Interviewer: The target is an LptE family protein from Cytophagales: MTINNFTLQTAGGPANLPLDLTERLKEYYQRYTNLKVIPSGGDLVLEGAIAGYDLVAVAPTATDQAGLNRLQITVQVRFTNNKDDTKSFEQPFSFYQDFPQNQTLSQNESRLVPKILDQIILDVFNKTAADW

The starting design is an antibody Fv: VH: DVQLQESGPSLVKPSQTLSLTCSVTGDSVSSNSWSWIRKFPGNRLEYMGYVSNNGSPRYNPSLKSRISITRDTSKNQYYLDLNSVTTEDTATYYCANFGGVYWGQGTLVTVSA VL: DIVLTQSPATLSVTPGNSVSLSCRASQSVRDFLHWYQQKSHESPRLLIKYADIRESGIPSRFRGRGRGTRFRLSINSVETEDFGMYFCQQVYESPRTFGGGTKLEIK

A model of the two together, with the target as the first chain:
Amino acid sequence: MTINNFTLQTAGGPANLPLDLTERLKEYYQRYTNLKVIPSGGDLVLEGAIAGYDLVAVAPTATDQAGLNRLQITVQVRFTNNKDDTKSFEQPFSFYQDFPQNQTLSQNESRLVPKILDQIILDVFNKTAADW
Amino acid sequence: DVQLQESGPSLVKPSQTLSLTCSVTGDSVSSNSWSWIRKFPGNRLEYMGYVSNNGSPRYNPSLKSRISITRDTSKNQYYLDLNSVTTEDTATYYCANFGGVYWGQGTLVTVSA
Amino acid sequence: DIVLTQSPATLSVTPGNSVSLSCRASQSVRDFLHWYQQKSHESPRLLIKYADIRESGIPSRFRGRGRGTRFRLSINSVETEDFGMYFCQQVYESPRTFGGGTKLEIK
């Protein structure tokens, strides 16, 4: 399996986010599969980009006195199975974490980004590894 | 500031190859994925395909036998080649980044004998 | 391919009034739907990404909503600069596809 470096295709987000995602993906497949992760020439190829890094306000409910901020990350993933192209796909994956509006993104980013990436990685893994 | 500019012929004869260039400034062509989209008379848009940051393309299956999308990282350009054109390929052709944030101005290509 | 059906095809409105444009997908695209504006002689402009997130620099009078197969673009208090074509695009499944467009014109 080859996992190519992900890129940044959005204006927002930490500069190291694509590399962090790439390294976390490599570690996940190495830990939870018998696949050999190799730099190039793999029968399975995983690649993509950070397509969105968005901070939005979530309106308070009738029972809440304060609203939330939502950090949403979207990753575009391209998976190629060179042995069976019917298993190849290209699809976005997204997840989010909320934090109180009285706090800044910089106060929460180092805590929330790993949680968001872990879920995106799990979703990608489940899509790629249905029979492995 | 990212800018995209299409260039190429405005008139192509049937059965020939339509070849277009997109020049990218303000970003490296090797650090993103880049698309071709066309707009037919009557305002119908078709996503033709893209080339990824590693140079690997993906094509709309309706065009797969006729389309090629390539790049030249040294010129910071990417290209569209559409083979065996017919009058039904008459459209305005746009280059855009994969996310759809940056678009060229578009170039009208007429396929006519 | 996922088919996007936009309605109405043409919408005539007096500036200052509000409108709502519809986009319907042939199967679920979750929230992976974008909205574009294209004025005469201009390139498409991304307005709304991922169903309800405004792109940077887009006025707050533009609002997207929807999930699954049904999506709407609302424009509160239409301004003269808003007239033109509006397209939805799904980015969930390859090939990416566009709707047929809604023309917003002055009444």

How does it sit?

Designer: Mostly across the target's strands. The heavy chain meets Thr7 and Gln9 in a loop, plus Glu47, Gln76, Arg78 and Glu90. The light chain covers Asp54, Val56, Thr74 and Gln91 through Ser94. Binder residues are marked heavy or light and numbered sequentially along each chain; the others are the target's. All structures and outcomes here are computed predictions about the interface, not measurements.

Interviewer: Take valine in place of heavy Ser31 and serine in place of heavy Asn53. In CDR-H1, the old serine grazes Thr7 and Leu8; in CDR-H2, the asparagine rests against Thr7. Does this mutant show enhanced predicted affinity?

Designer: Yes, enhanced, and it becomes the running best. Both new residues only brush the loop around Gln9, and heavy Ser56 loses its backbone hydrogen bond to Arg78. The contacts don't explain the gain, and neither mutation can be credited alone.

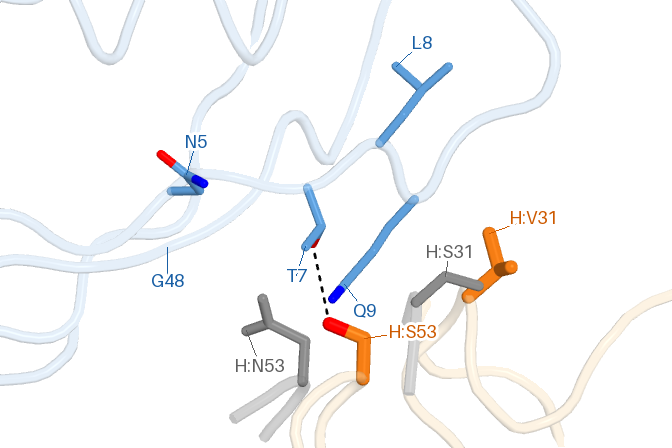
Heavy Ser31 to valine and Asn53 to serine near Thr7, Leu8 and Gln9, with old side chains gray, new ones orange and target residues blue. The close-ups each come from a single predicted structure, whose polar contacts are dashed; only those that persist from model to model count as bonds in the text.

Interviewer: Light Lys49, in the framework, forms a salt bridge with Asp54. Would arginine in its place hurt binding?

Designer: No, likely no real effect in the prediction, so lysine stays. Arginine keeps the bridge, suggesting either positive charge serves. Added hydrogen bonds from the heavy chain to Arg78 and Thr80 bring no clear benefit.

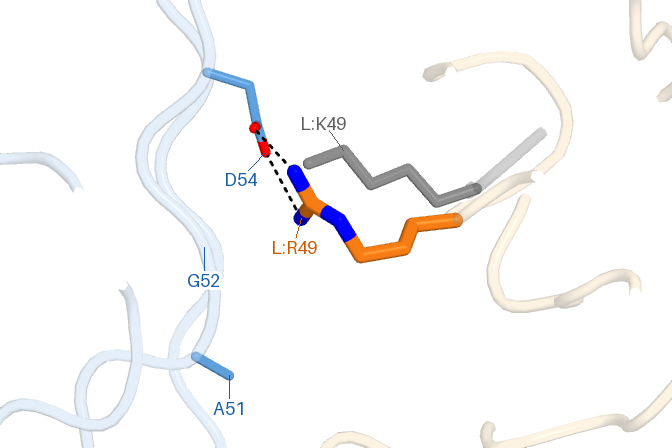
Light Lys49 to arginine near Asp54.

Interviewer: Light Ile53, in CDR-L2, lies against Asp54 and Val56. What is the expected affinity change with phenylalanine there?

Designer: A large decrease. The mutant has no reliable modelled placement. A rigid ring may not fit where the compact, branched isoleucine does.

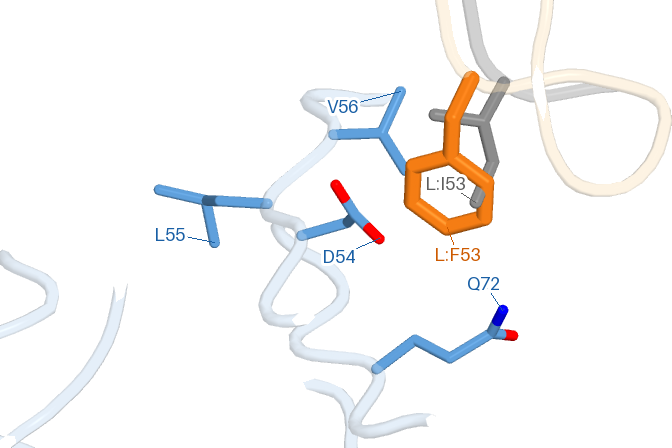
Light Ile53 to phenylalanine near Asp54 and Val56.

Interviewer: Light Val91, in CDR-L3, only skims Pro92. With glutamine in its place, is the mutant predicted to bind more strongly?

Designer: No, it appears to bind much more weakly, and its position is uncertain. So little contact hardly explains that; perhaps a longer, polar side chain disturbs the antibody's own packing.

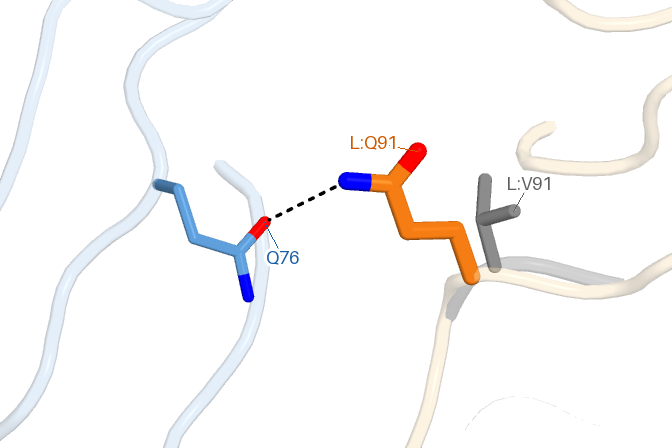
Light Val91 to glutamine, with Gln76 shown.

Interviewer: Light Phe32, in CDR-L1, sits against Pro92, Phe93 and Ser94. Suppose tyrosine were there. Would this become a poorer binder?

Designer: Yes, a far poorer one is predicted, with no convincing arrangement on the target. Tyrosine adds just a hydroxyl, which may lack room or a bonding partner.

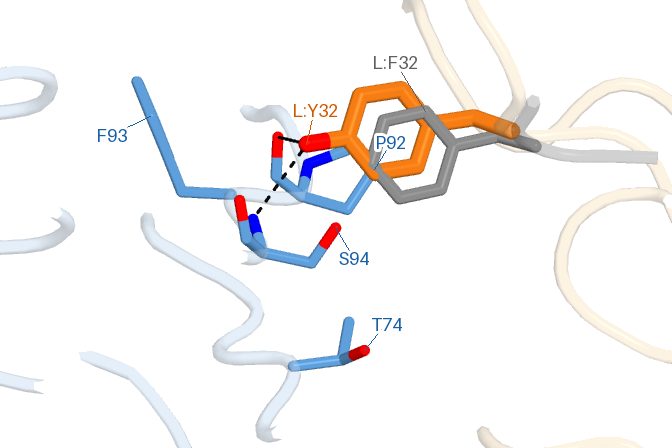
Light Phe32 to tyrosine near Pro92, Phe93 and Ser94.

Interviewer: Does leucine in place of light Phe32, on that same patch, compromise binding relative to the running best?

Designer: Yes, severely, according to the prediction, and the docking is again doubtful. Leucine is hydrophobic too, so the flat ring's exact shape probably matters.

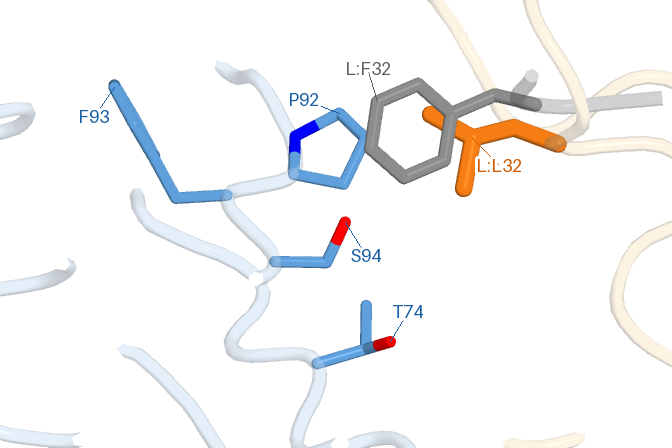
Light Phe32 to leucine near Pro92, Phe93 and Ser94.

Interviewer: Now aspartate in place of light Phe32, with tryptophan in place of light Tyr92, which lies on Gln91 and Pro92 from CDR-L3. Is predicted affinity enhanced?

Designer: No, greatly diminished, with no trustworthy pose. Losing phenylalanine could suffice, given the other substitutions there, so tryptophan's own effect is unknown.

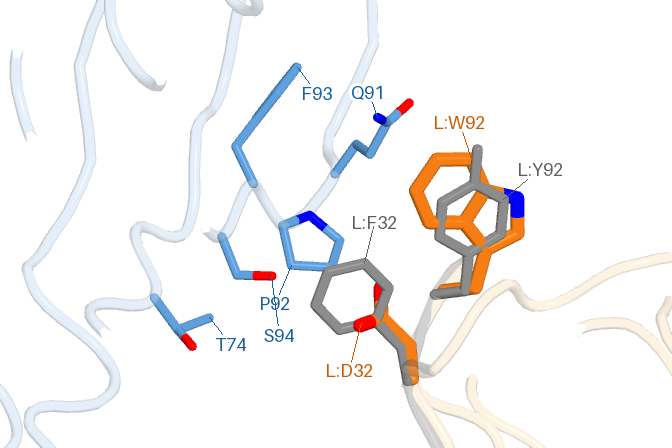
Light Phe32 to aspartate and Tyr92 to tryptophan, laid onto the earlier design's pose near Gln91 through Ser94.

Interviewer: Heavy Ser56, in CDR-H2, hydrogen-bonds to Arg78, and heavy Phe98, in CDR-H3, presses on Gln76. Would threonine in place of the serine and lysine in place of the phenylalanine hurt?

Designer: Yes, they're predicted to hurt badly, leaving the complex poorly defined. Trading a packed ring for a flexible charge seems the likelier cause, but the two aren't separated.

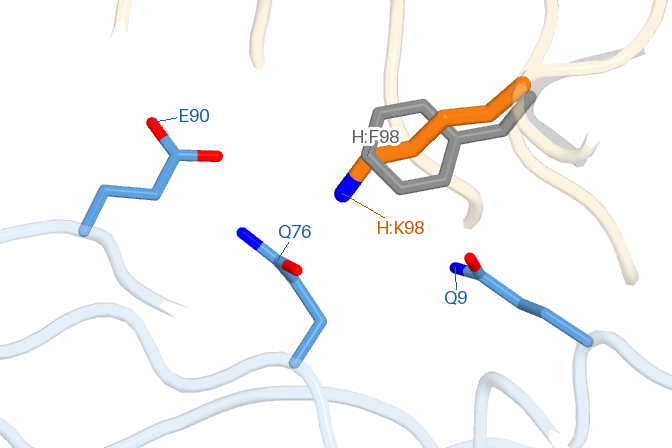
Heavy Phe98 to lysine, laid onto the earlier design's pose near Gln9, Gln76 and Glu90.

Interviewer: Heavy Arg58, in CDR-H2, leans on Arg78 despite their like charges. Light Tyr50, in CDR-L2, covers Thr74. What change is expected with glutamine in place of the arginine and threonine in place of the tyrosine?

Designer: A decrease in affinity. Glutamine just brushes Arg78 and Glu90, and threonine grazes Gln72. Heavy Ser56 swaps its side-chain bond to Arg78 for a backbone one, heavy Pro57 adds another, and light Tyr92 leaves Gln91. Lost packing may outweigh any relief from repulsion, though either mutation could be responsible.

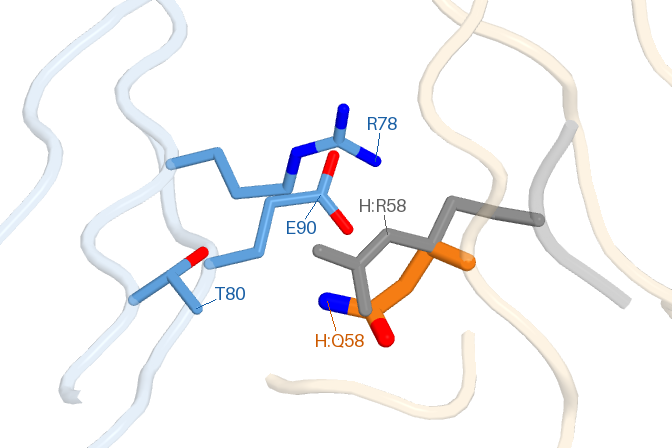
Heavy Arg58 to glutamine near Arg78, Thr80 and Glu90.

Interviewer: Heavy Tyr50, in CDR-H2, packs and hydrogen-bonds with Glu90, while light Asp31, in CDR-L1, skims Ser94. With phenylalanine in place of the tyrosine and tyrosine in place of the aspartate, is stronger binding predicted?

Designer: No, it appears far weaker, with no dependable placement. Phenylalanine lacks the hydroxyl that bonds to Glu90, and the new tyrosine may crowd its neighbors. Either could explain it.

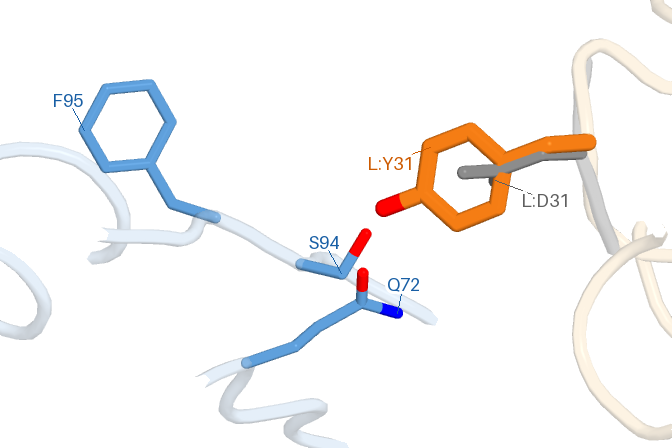
Light Asp31 to tyrosine, laid onto the earlier design's pose near Gln72, Ser94 and Phe95.

Interviewer: Suppose alanine were in place of heavy Phe98, the ring on Gln76. Would this be a poorer binder?

Designer: Yes, much poorer in the prediction, and its orientation is unclear. This mutation stands alone, suggesting the ring provides packing that a methyl group cannot, and that the lysine mutant probably misses too.

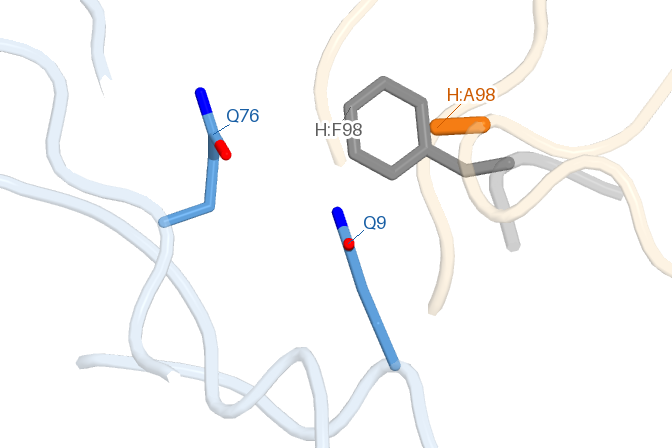
Heavy Phe98 to alanine near Gln9 and Gln76.

Interviewer: Heavy Ser33, in CDR-H1, hydrogen-bonds to Gln9. Does tryptophan in its place compromise binding?

Designer: No, it's a large predicted improvement and the new running best. Tryptophan makes a backbone hydrogen bond with Gln9 and packs against Gln9, Gly48, Ala49 and Gln76. Heavy Ser56 also regains its backbone bond to Arg78. Glycine and alanine are small, probably leaving a surface that a broad ring can cover and serine cannot reach.

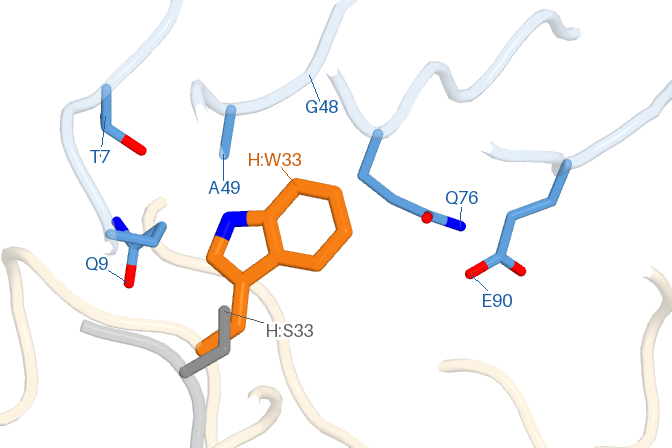
Heavy Ser33 to tryptophan near Gln9, Gly48, Ala49 and Gln76.

Interviewer: Consider serine in place of heavy Asn32, which rests on Gln9 from CDR-H1, and leucine in place of heavy Gly100, a CDR-H3 residue with no steady target contact. Is predicted affinity enhanced over the running best?

Designer: Yes, enhanced, so both carry forward. Serine only grazes Gln9, and leucine makes no steady contact either. Heavy Trp33 shifts off Gln76, and heavy Asn54 loses its hydrogen bond to Glu47. These contacts don't account for the gain; an effect on loop shape is possible.

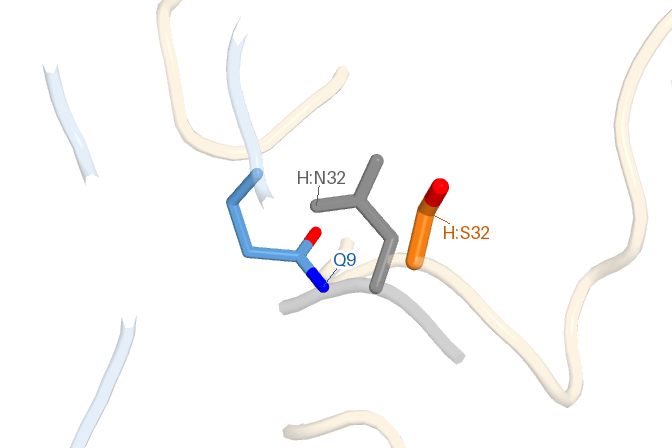
Heavy Asn32 to serine near Gln9.

Interviewer: Heavy Trp33 now lies on Gln9, Gly48, Ala49 and Arg78, and heavy Ser53 brushes Thr7 and Gln9. Would restoring serine in place of the tryptophan and asparagine in place of the serine hurt?

Designer: Yes, it's predicted to hurt greatly. Serine bonds to Gln9 and asparagine rests on Thr7 again, but the ring's packing is gone, as is heavy Val31's backbone bond to Gln9. Hydrogen bonds gained at Glu47 and Glu90 don't compensate. Given tryptophan's solo effect, its loss probably dominates.

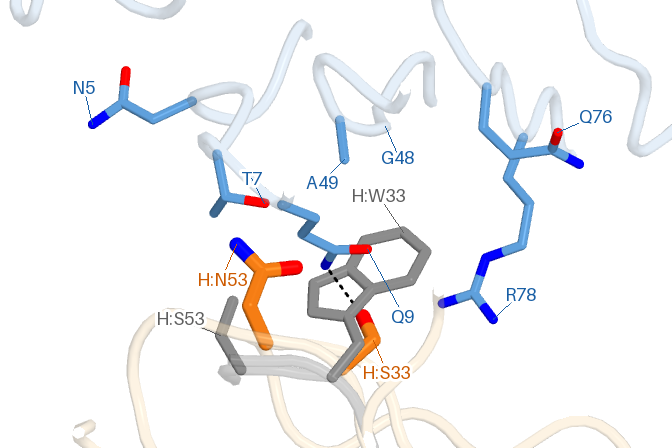
Heavy Trp33 to serine and Ser53 to asparagine near Thr7, Gln9, Gly48 and Ala49.

Interviewer: Which design is best overall?

Designer: The one with heavy Val31, Ser32, Trp33, Ser53 and Leu100 and an unchanged light chain. It is predicted, with a confident interface, to bind far better than the start: VH: DVQLQESGPSLVKPSQTLSLTCSVTGDSVSVSWWSWIRKFPGNRLEYMGYVSSNGSPRYNPSLKSRISITRDTSKNQYYLDLNSVTTEDTATYYCANFGLVYWGQGTLVTVSA VL: DIVLTQSPATLSVTPGNSVSLSCRASQSVRDFLHWYQQKSHESPRLLIKYADIRESGIPSRFRGRGRGTRFRLSINSVETEDFGMYFCQQVYESPRTFGGGTKLEIK

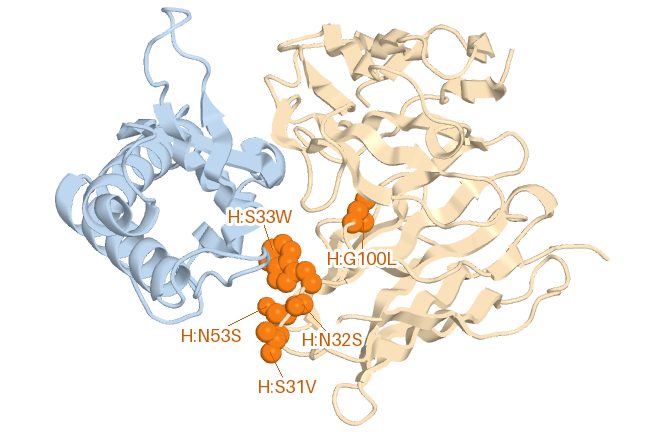
The final complex, with the target pale blue, the binder pale orange and side chains that differ from the start as orange spheres.

Interviewer: What does this target want from a binder?

Designer: The predictions favor well-fitted aromatic rings: tryptophan at heavy 33 over Gln9, Gly48 and Ala49, phenylalanine at heavy 98 on Gln76, and phenylalanine at light 32 on Pro92 through Ser94. They also favor compact hydrophobic residues at light 53 and 91, and accept lysine or arginine at light 49 opposite Asp54. Heavy Tyr50, Ser56 and Arg58 and light Tyr50 and Tyr92 look worth keeping, though they change only in paired mutations. Avoid shrinking the key rings, adding a hydroxyl at light 32, enlarging light 53 or 91, or giving up packing for extra hydrogen bonds.